User: What is the target, and where does the binder sit on it?

Advisor: The target is a TACO1/YebC-like second and third domain-containing protein, possibly just one domain of it. The binder, a nanobody, is modelled against a short helix and the loops and strands around it. The structures and effects described here all come from prediction, and none has been measured.

User: These are the sequences, numbered sequentially along each chain rather than by an antibody scheme.

Target: MPADNIKRNIDKATGNLEGVTYEEIRYEGYGVGGAAVMIDTMTDNKVRTVAEIRHILSKNGGNLGTDGSVAFQFQHCGQFFFAPGTDENKLMEVALEAGAQDVIVHDDGSQEVLCAPNDFEAIQTAFAQAGLKAELAQITMRAENTIELSEEEAQKMQKLLDALEEQDDVQDVYHNAELDV

Starting nanobody: EVQLVESGGGLVQPGGSLRLSCAASGVTSDDNLMGWFRQAPGKGREFVATHYITSDGGRTNYADSVKGRFTISRDNAGNSVYLQMNSLRAEDTAVYYCLFAYKDPRYPGNYIKYWGQGTQVTVSS

What happens with p.Tyr52His and p.Leu99Ile together in the nanobody?

Advisor: Tyr52 in CDR2 lies against target Gly68, and Leu99 in CDR3 against target Phe72, in the helix. The pair is predicted to boost binding, so this variant becomes the working design. Ile99 keeps the Phe72 contact, while His52 only grazes target Asp67 and Gly68. These contacts do not explain the gain, and neither mutation can be credited alone.

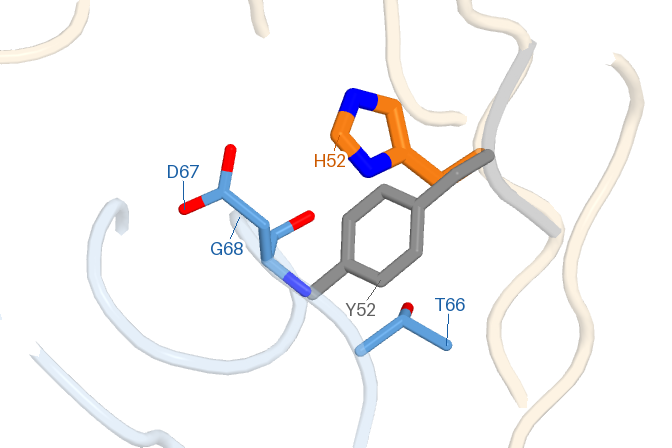
Binder p.Tyr52His near target Thr66, Asp67 and Gly68, with the old binder laid onto the new pose, the old side chain gray, the new one orange and target residues blue. Throughout, dashed lines are the polar contacts of just the one model drawn; the discussion ignores those that don't recur across predictions.

User: How about p.Ala101Ile, p.Asn110Phe and p.Tyr111Gln, all in CDR3?

Advisor: Ala101 brushes target Phe72. Asn110 rests on target His76 and hydrogen-bonds to its backbone, and Tyr111 covers target Ala71 and Phe72. Computed binding goes down sharply, and the working design stays as it is. No reliable pose emerges, so the new contacts are unknown. Losing the asparagine's hydrogen bond or the tyrosine's ring could each contribute.

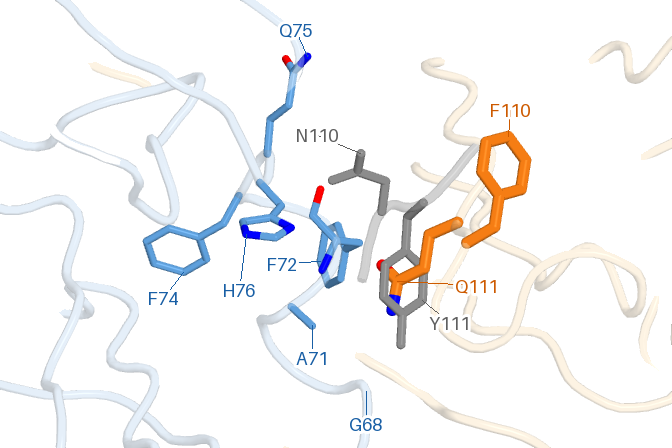
Binder p.Tyr111Gln and p.Asn110Phe, laid onto the earlier design's pose, with target Gly68, Ala71, Phe72, Phe74, Gln75 and His76.

User: What does p.Leu33Gly do alone?

Advisor: Leu33 in CDR1 presses against target Phe72. The mutation is predicted to destabilize the complex greatly and is not kept. The nanobody can no longer be placed with confidence. Glycine has no side chain, so it probably leaves a gap in the hydrophobic surface around the target's ring, and it may loosen the loop too.

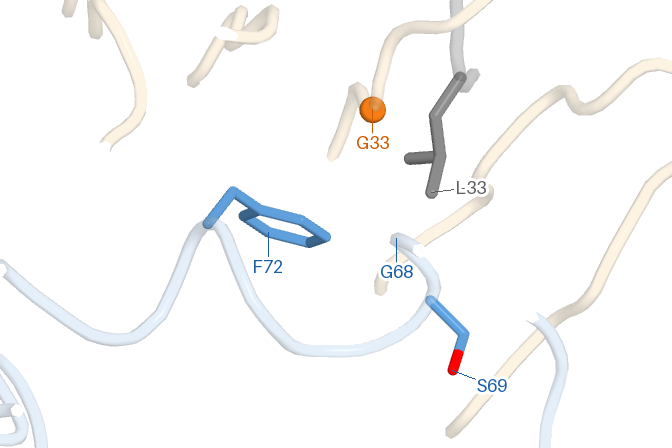
Binder p.Leu33Gly with target Gly68, Ser69 and Phe72.

User: And p.Tyr111Val?

Advisor: Binder Tyr111 lies across target Ala71 and Phe72. Valine there is computed to be highly unfavorable, so tyrosine stays. There is no dependable pose to inspect, but a short, branched side chain likely cannot reproduce the way tyrosine fits the helix.

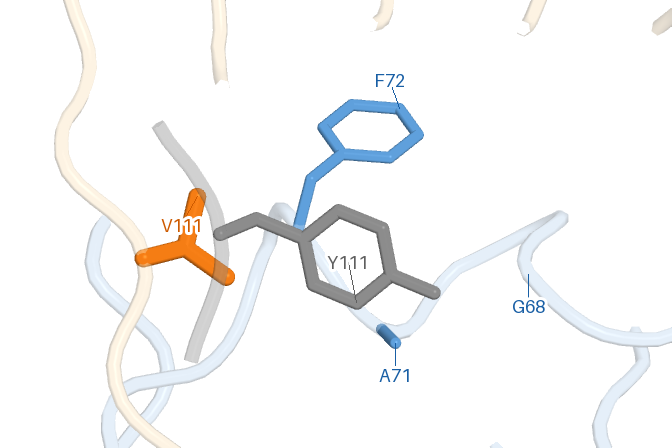
Binder p.Tyr111Val with target Gly68, Ala71 and Phe72.

User: What if p.Leu33Phe, p.Asn110Phe and p.Lys113Arg are combined?

Advisor: Leu33 touches target Phe72, and Asn110 bonds to the backbone of target His76. Lys113 in CDR3 hydrogen-bonds to the Phe72 backbone and forms a salt bridge with target Glu144. This variant is predicted to diminish binding severely and is dropped. Its placement is uncertain. The phenylalanines may crowd the interface, and arginine keeps the charge but changes its geometry; these effects cannot be separated.

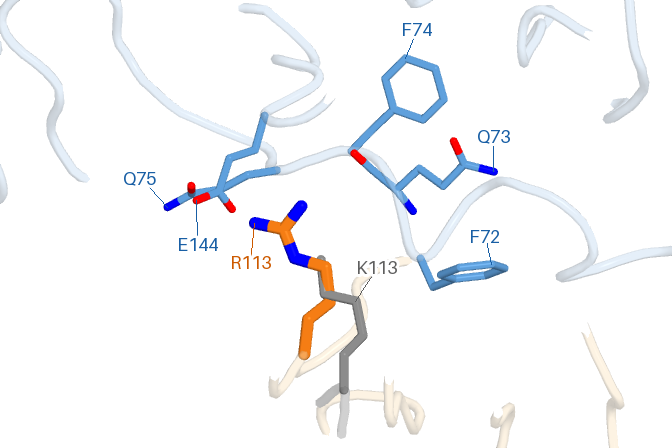
Binder p.Lys113Arg with target Phe72, Gln73, Phe74, Gln75 and Glu144.

User: What comes of p.Gly109Tyr?

Advisor: Gly109 in CDR3 makes only glancing contact with target Met141. Computed binding goes up, and the mutation joins the working design. Tyr109 settles against target His76, which suggests that a side chain here reaches strand surface that glycine leaves uncovered.

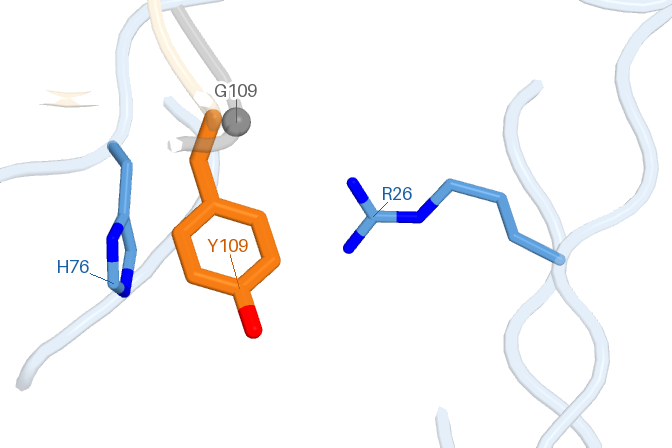
Binder p.Gly109Tyr with target Arg26 and His76.

User: How do p.Leu33Lys and p.Thr50Ala fare?

Advisor: Leu33 and the CDR2 residue Thr50 both sit against target Phe72. Together the mutations are predicted to destabilize the complex badly, and neither is kept. No trustworthy pose results. A charge beside the nonpolar ring could be costly, as could the smaller surface of alanine.

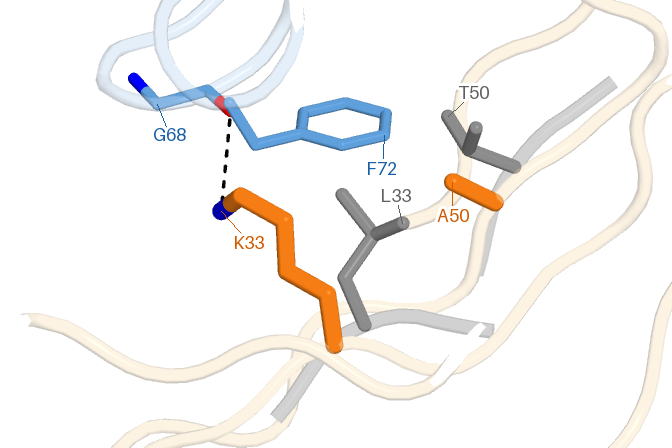
Binder p.Leu33Lys and p.Thr50Ala with target Gly68 and Phe72.

User: What about p.Tyr111Phe?

Advisor: Tyr111 contacts target Ala71 and Phe72, and this mutation removes its hydroxyl. Computed binding goes down steeply, leaving the working design unchanged. The variant has no well-defined pose, so an aromatic ring alone appears insufficient. The hydroxyl has no modelled hydrogen bond to the target, however, so the contacts do not explain its importance.

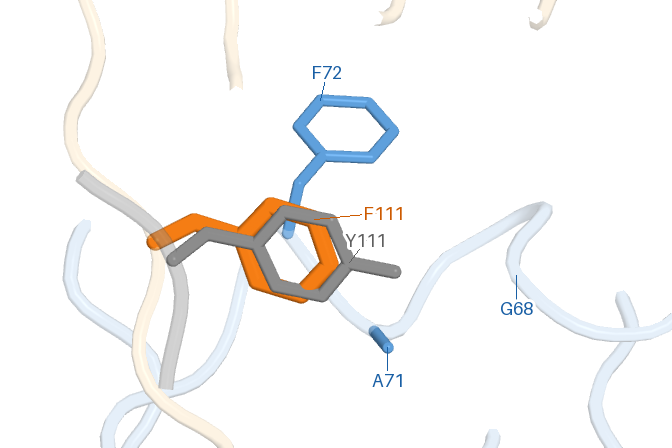
Binder p.Tyr111Phe with target Gly68, Ala71 and Phe72.

User: And p.Thr50Ile with p.Tyr109Phe and p.Tyr111Gly?

Advisor: Thr50 meets target Phe72, Tyr109 meets target His76, and Tyr111 spans target Ala71 and Phe72. The combination is computed to be very unfavorable and is set aside. It gives no reliable binding arrangement. Given the single mutations at binder position 111, removing that tyrosine may be enough, though the other changes could contribute.

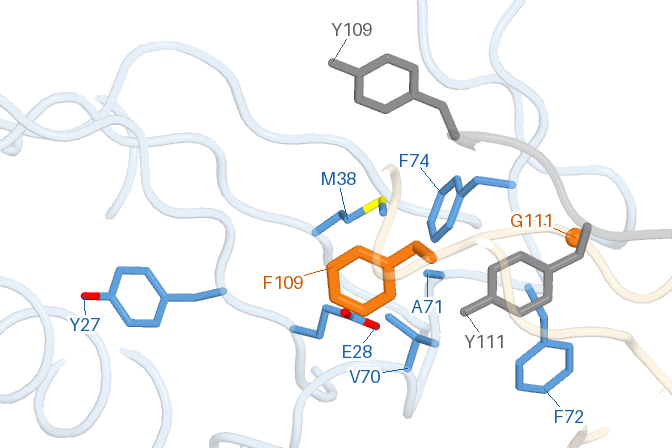
Binder p.Tyr109Phe and p.Tyr111Gly, laid onto the earlier design's pose, with target Tyr27, Glu28, Met38, Val70, Ala71, Phe72 and Phe74.

User: What is the effect of p.Tyr111Ile?

Advisor: It replaces the ring lying on target Ala71 and Phe72 with a branched aliphatic group. That is predicted to diminish binding greatly, so Tyr111 remains. The pose is unresolved. As with valine and phenylalanine, hydrophobicity alone seems not to satisfy this position.

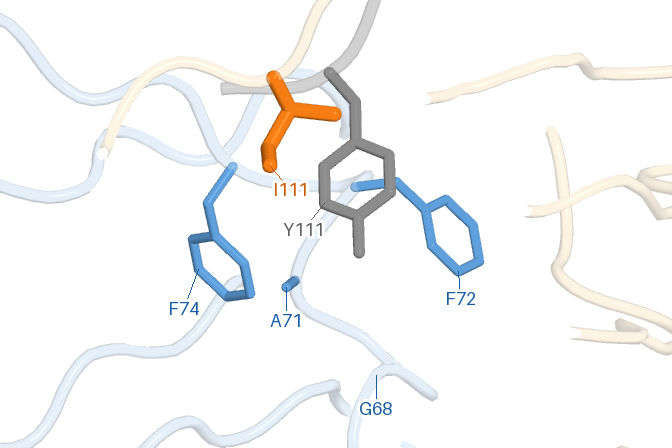
Binder p.Tyr111Ile with target Gly68, Ala71, Phe72 and Phe74.

User: Suppose p.Leu33Met is paired with p.Tyr111Val?

Advisor: Both original residues touch target Phe72, and Tyr111 also reaches target Ala71. The pair is predicted to destabilize the complex strongly and is discarded. No convincing pose is found. The valine is already damaging by itself, so this says little about methionine.

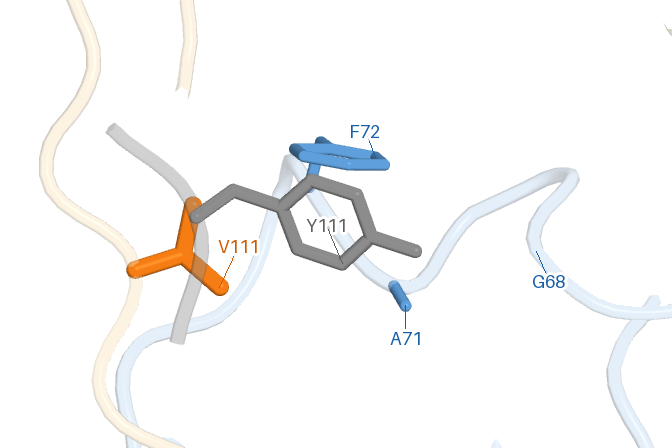
Binder p.Tyr111Val in the paired variant, with target Gly68, Ala71 and Phe72.

User: How does p.Tyr107Asp turn out?

Advisor: Tyr107 in CDR3 touches target Ala116 in the starting complex but has no consistent partner in the working design. The mutation is predicted to stabilize the complex and is carried forward. Asp107 rests against target His76 and hydrogen-bonds to it, while binder Lys113 gains a hydrogen bond to the backbone of target Phe74. A carboxylate is a good acceptor for a histidine ring, and this pairing may help seat CDR3 along the strand.

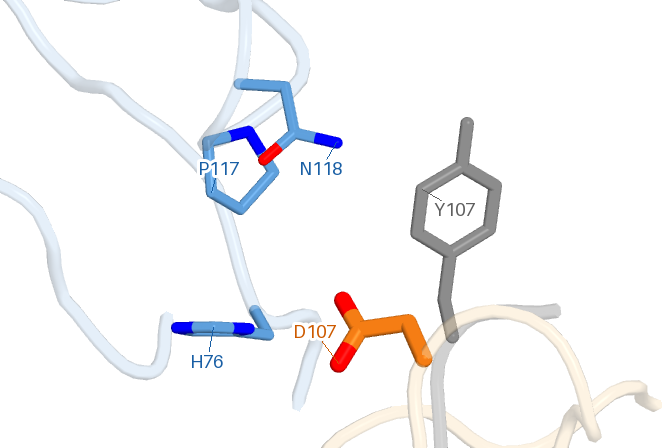
Binder p.Tyr107Asp with target His76, Pro117 and Asn118.

User: What about p.Tyr109Phe, p.Asn110Arg and p.Tyr111Phe?

Advisor: Tyr109 now leans on target Arg26 and His76, Asn110 bonds to the His76 backbone, and Tyr111 covers target Ala71 and Phe72. Computed binding goes down by a large margin, and the variant is not adopted. Its contacts cannot be assigned reliably. The change at 111 could account for this by itself, although a new arginine near target Arg26 might add repulsion.

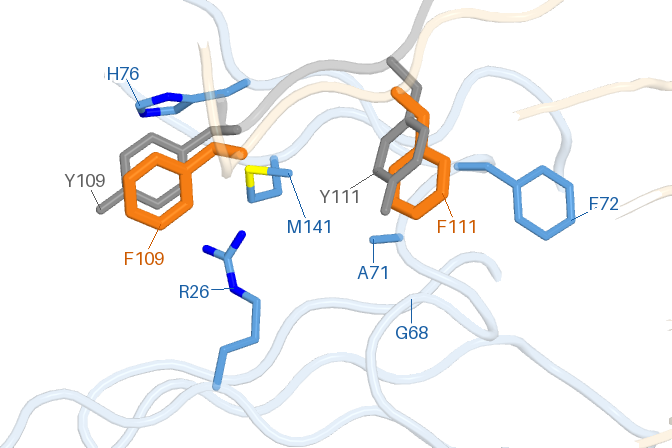
Binder p.Tyr111Phe and p.Tyr109Phe with target Arg26, Gly68, Ala71, Phe72, His76 and Met141.

User: And p.Leu33Ile, p.Ile53Leu and p.Tyr109Asn?

Advisor: Leu33 contacts target Phe72, Ile53 in CDR2 has no lasting target contact, and Tyr109 lies against target Arg26 and His76. The set is computed to be favorable, and all three enter the working design. Ile33 stays on Phe72, and Leu53 still lacks a steady partner. Asn109 keeps touching His76 and hydrogen-bonds to Arg26, while binder His52 gains a hydrogen bond to the backbone of target Asp67. Adding polar contacts while preserving hydrophobic packing plausibly explains the gain, but no single mutation is isolated.

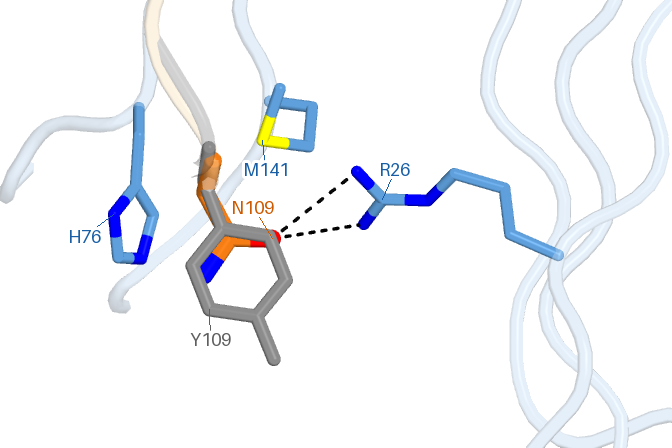
Binder p.Tyr109Asn with target Arg26, His76 and Met141.

User: What does p.Asp107Asn do?

Advisor: Asp107 sits against target His76 and hydrogen-bonds to it. The mutation is predicted to diminish binding, so aspartate stays. Asn107 holds no steady contact with the target. Since the side chains are similar in size, the charged carboxylate probably matters more than shape.

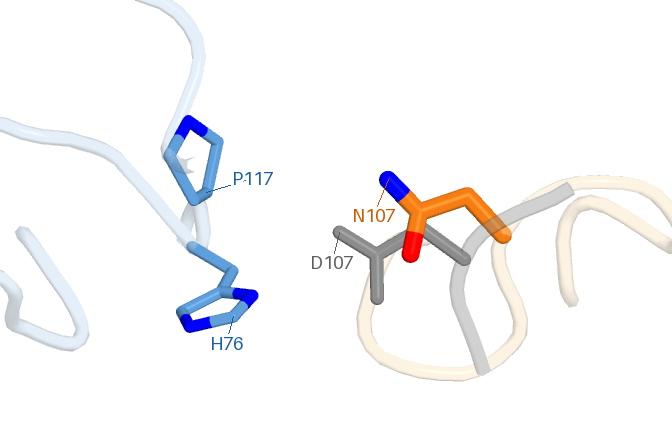
Binder p.Asp107Asn with target His76 and Pro117.

User: How about p.Thr50Tyr, p.His52Tyr and p.Asn110Thr?

Advisor: Thr50 touches target Phe72, while His52 and Asn110 bond to the backbones of target Asp67 and His76, respectively. This variant is computed to be strongly unfavorable and is not retained. Tyr50 lies against target Ser69 and Phe72, Tyr52 against target Gly68, and Thr110 only skims target Gln75 and His76. The backbone hydrogen bonds from these positions are gone, and the new packing apparently does not compensate, though each mutation's share is unknown.

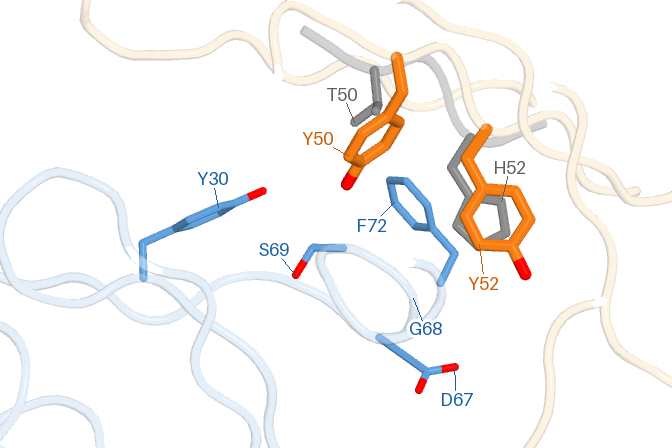
Binder p.Thr50Tyr and p.His52Tyr with target Tyr30, Asp67, Gly68, Ser69 and Phe72.

User: And p.Asp107Thr?

Advisor: This swaps the carboxylate bonded to target His76 for a small, neutral side chain with a hydroxyl. Computed binding goes down, and the working design keeps Asp107. Thr107 has no persistent target contact. Binder Asn110 gains a hydrogen bond to target Gln75, but binder Asn109 loses its bond to target Arg26. Aspartate may therefore help position its neighbors as well as hold the histidine.

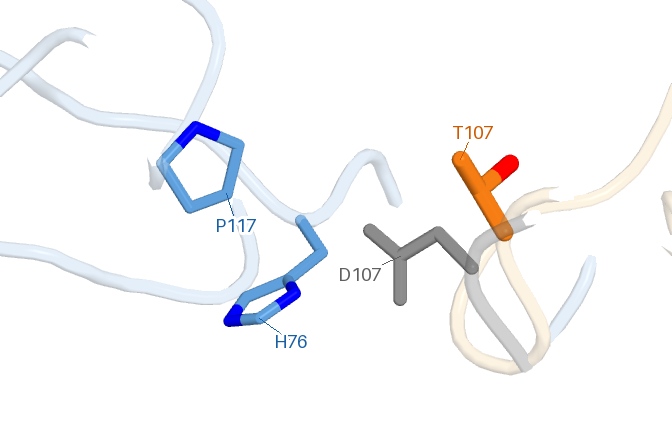
Binder p.Asp107Thr with target His76 and Pro117.

User: Which design is best overall?

Advisor: It is the working design carrying p.Leu33Ile, p.Tyr52His, p.Ile53Leu, p.Leu99Ile, p.Tyr107Asp and p.Gly109Asn relative to the start. Its predicted binding is far better than the starting nanobody's, and its interface is modelled with confidence.

Final nanobody: EVQLVESGGGLVQPGGSLRLSCAASGVTSDDNIMGWFRQAPGKGREFVATHHLTSDGGRTNYADSVKGRFTISRDNAGNSVYLQMNSLRAEDTAVYYCIFAYKDPRDPNNYIKYWGQGTQVTVSS

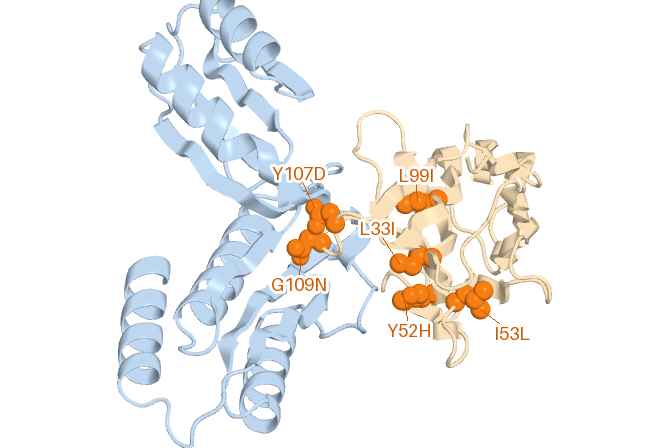
The whole final complex, with the target pale blue, the binder pale orange and side chains that differ from the start as orange spheres.

User: So what does this target want from a binder?

Advisor: The predictions favor a close-fitting, largely hydrophobic pocket around target Phe72, built from binder Ile33, Thr50, Ile99, Tyr111 and the framework residue Phe37. Leucine or isoleucine suits positions 33 and 99. Elsewhere, binder Phe47 and Asn61 rest on target Tyr30, and binder Arg59 on target Thr66.

Around that pocket, they favor polar side chains. Binder Asp107 offers a carboxylate to target His76, Asn109 an amide to target Arg26, and Asn110 an amide to the His76 backbone. Binder His52 reaches the backbone of target Asp67, while Lys113 bonds to the backbones of target Phe72 and Phe74 and pairs with target Glu144.

They argue most clearly against replacing binder Tyr111, even with phenylalanine, against glycine at 33, and against neutral substitutes for Asp107. Replacements at binder positions 50, 110 and 113 appear only in unfavorable combinations, so keeping those residues is prudent but less firmly supported.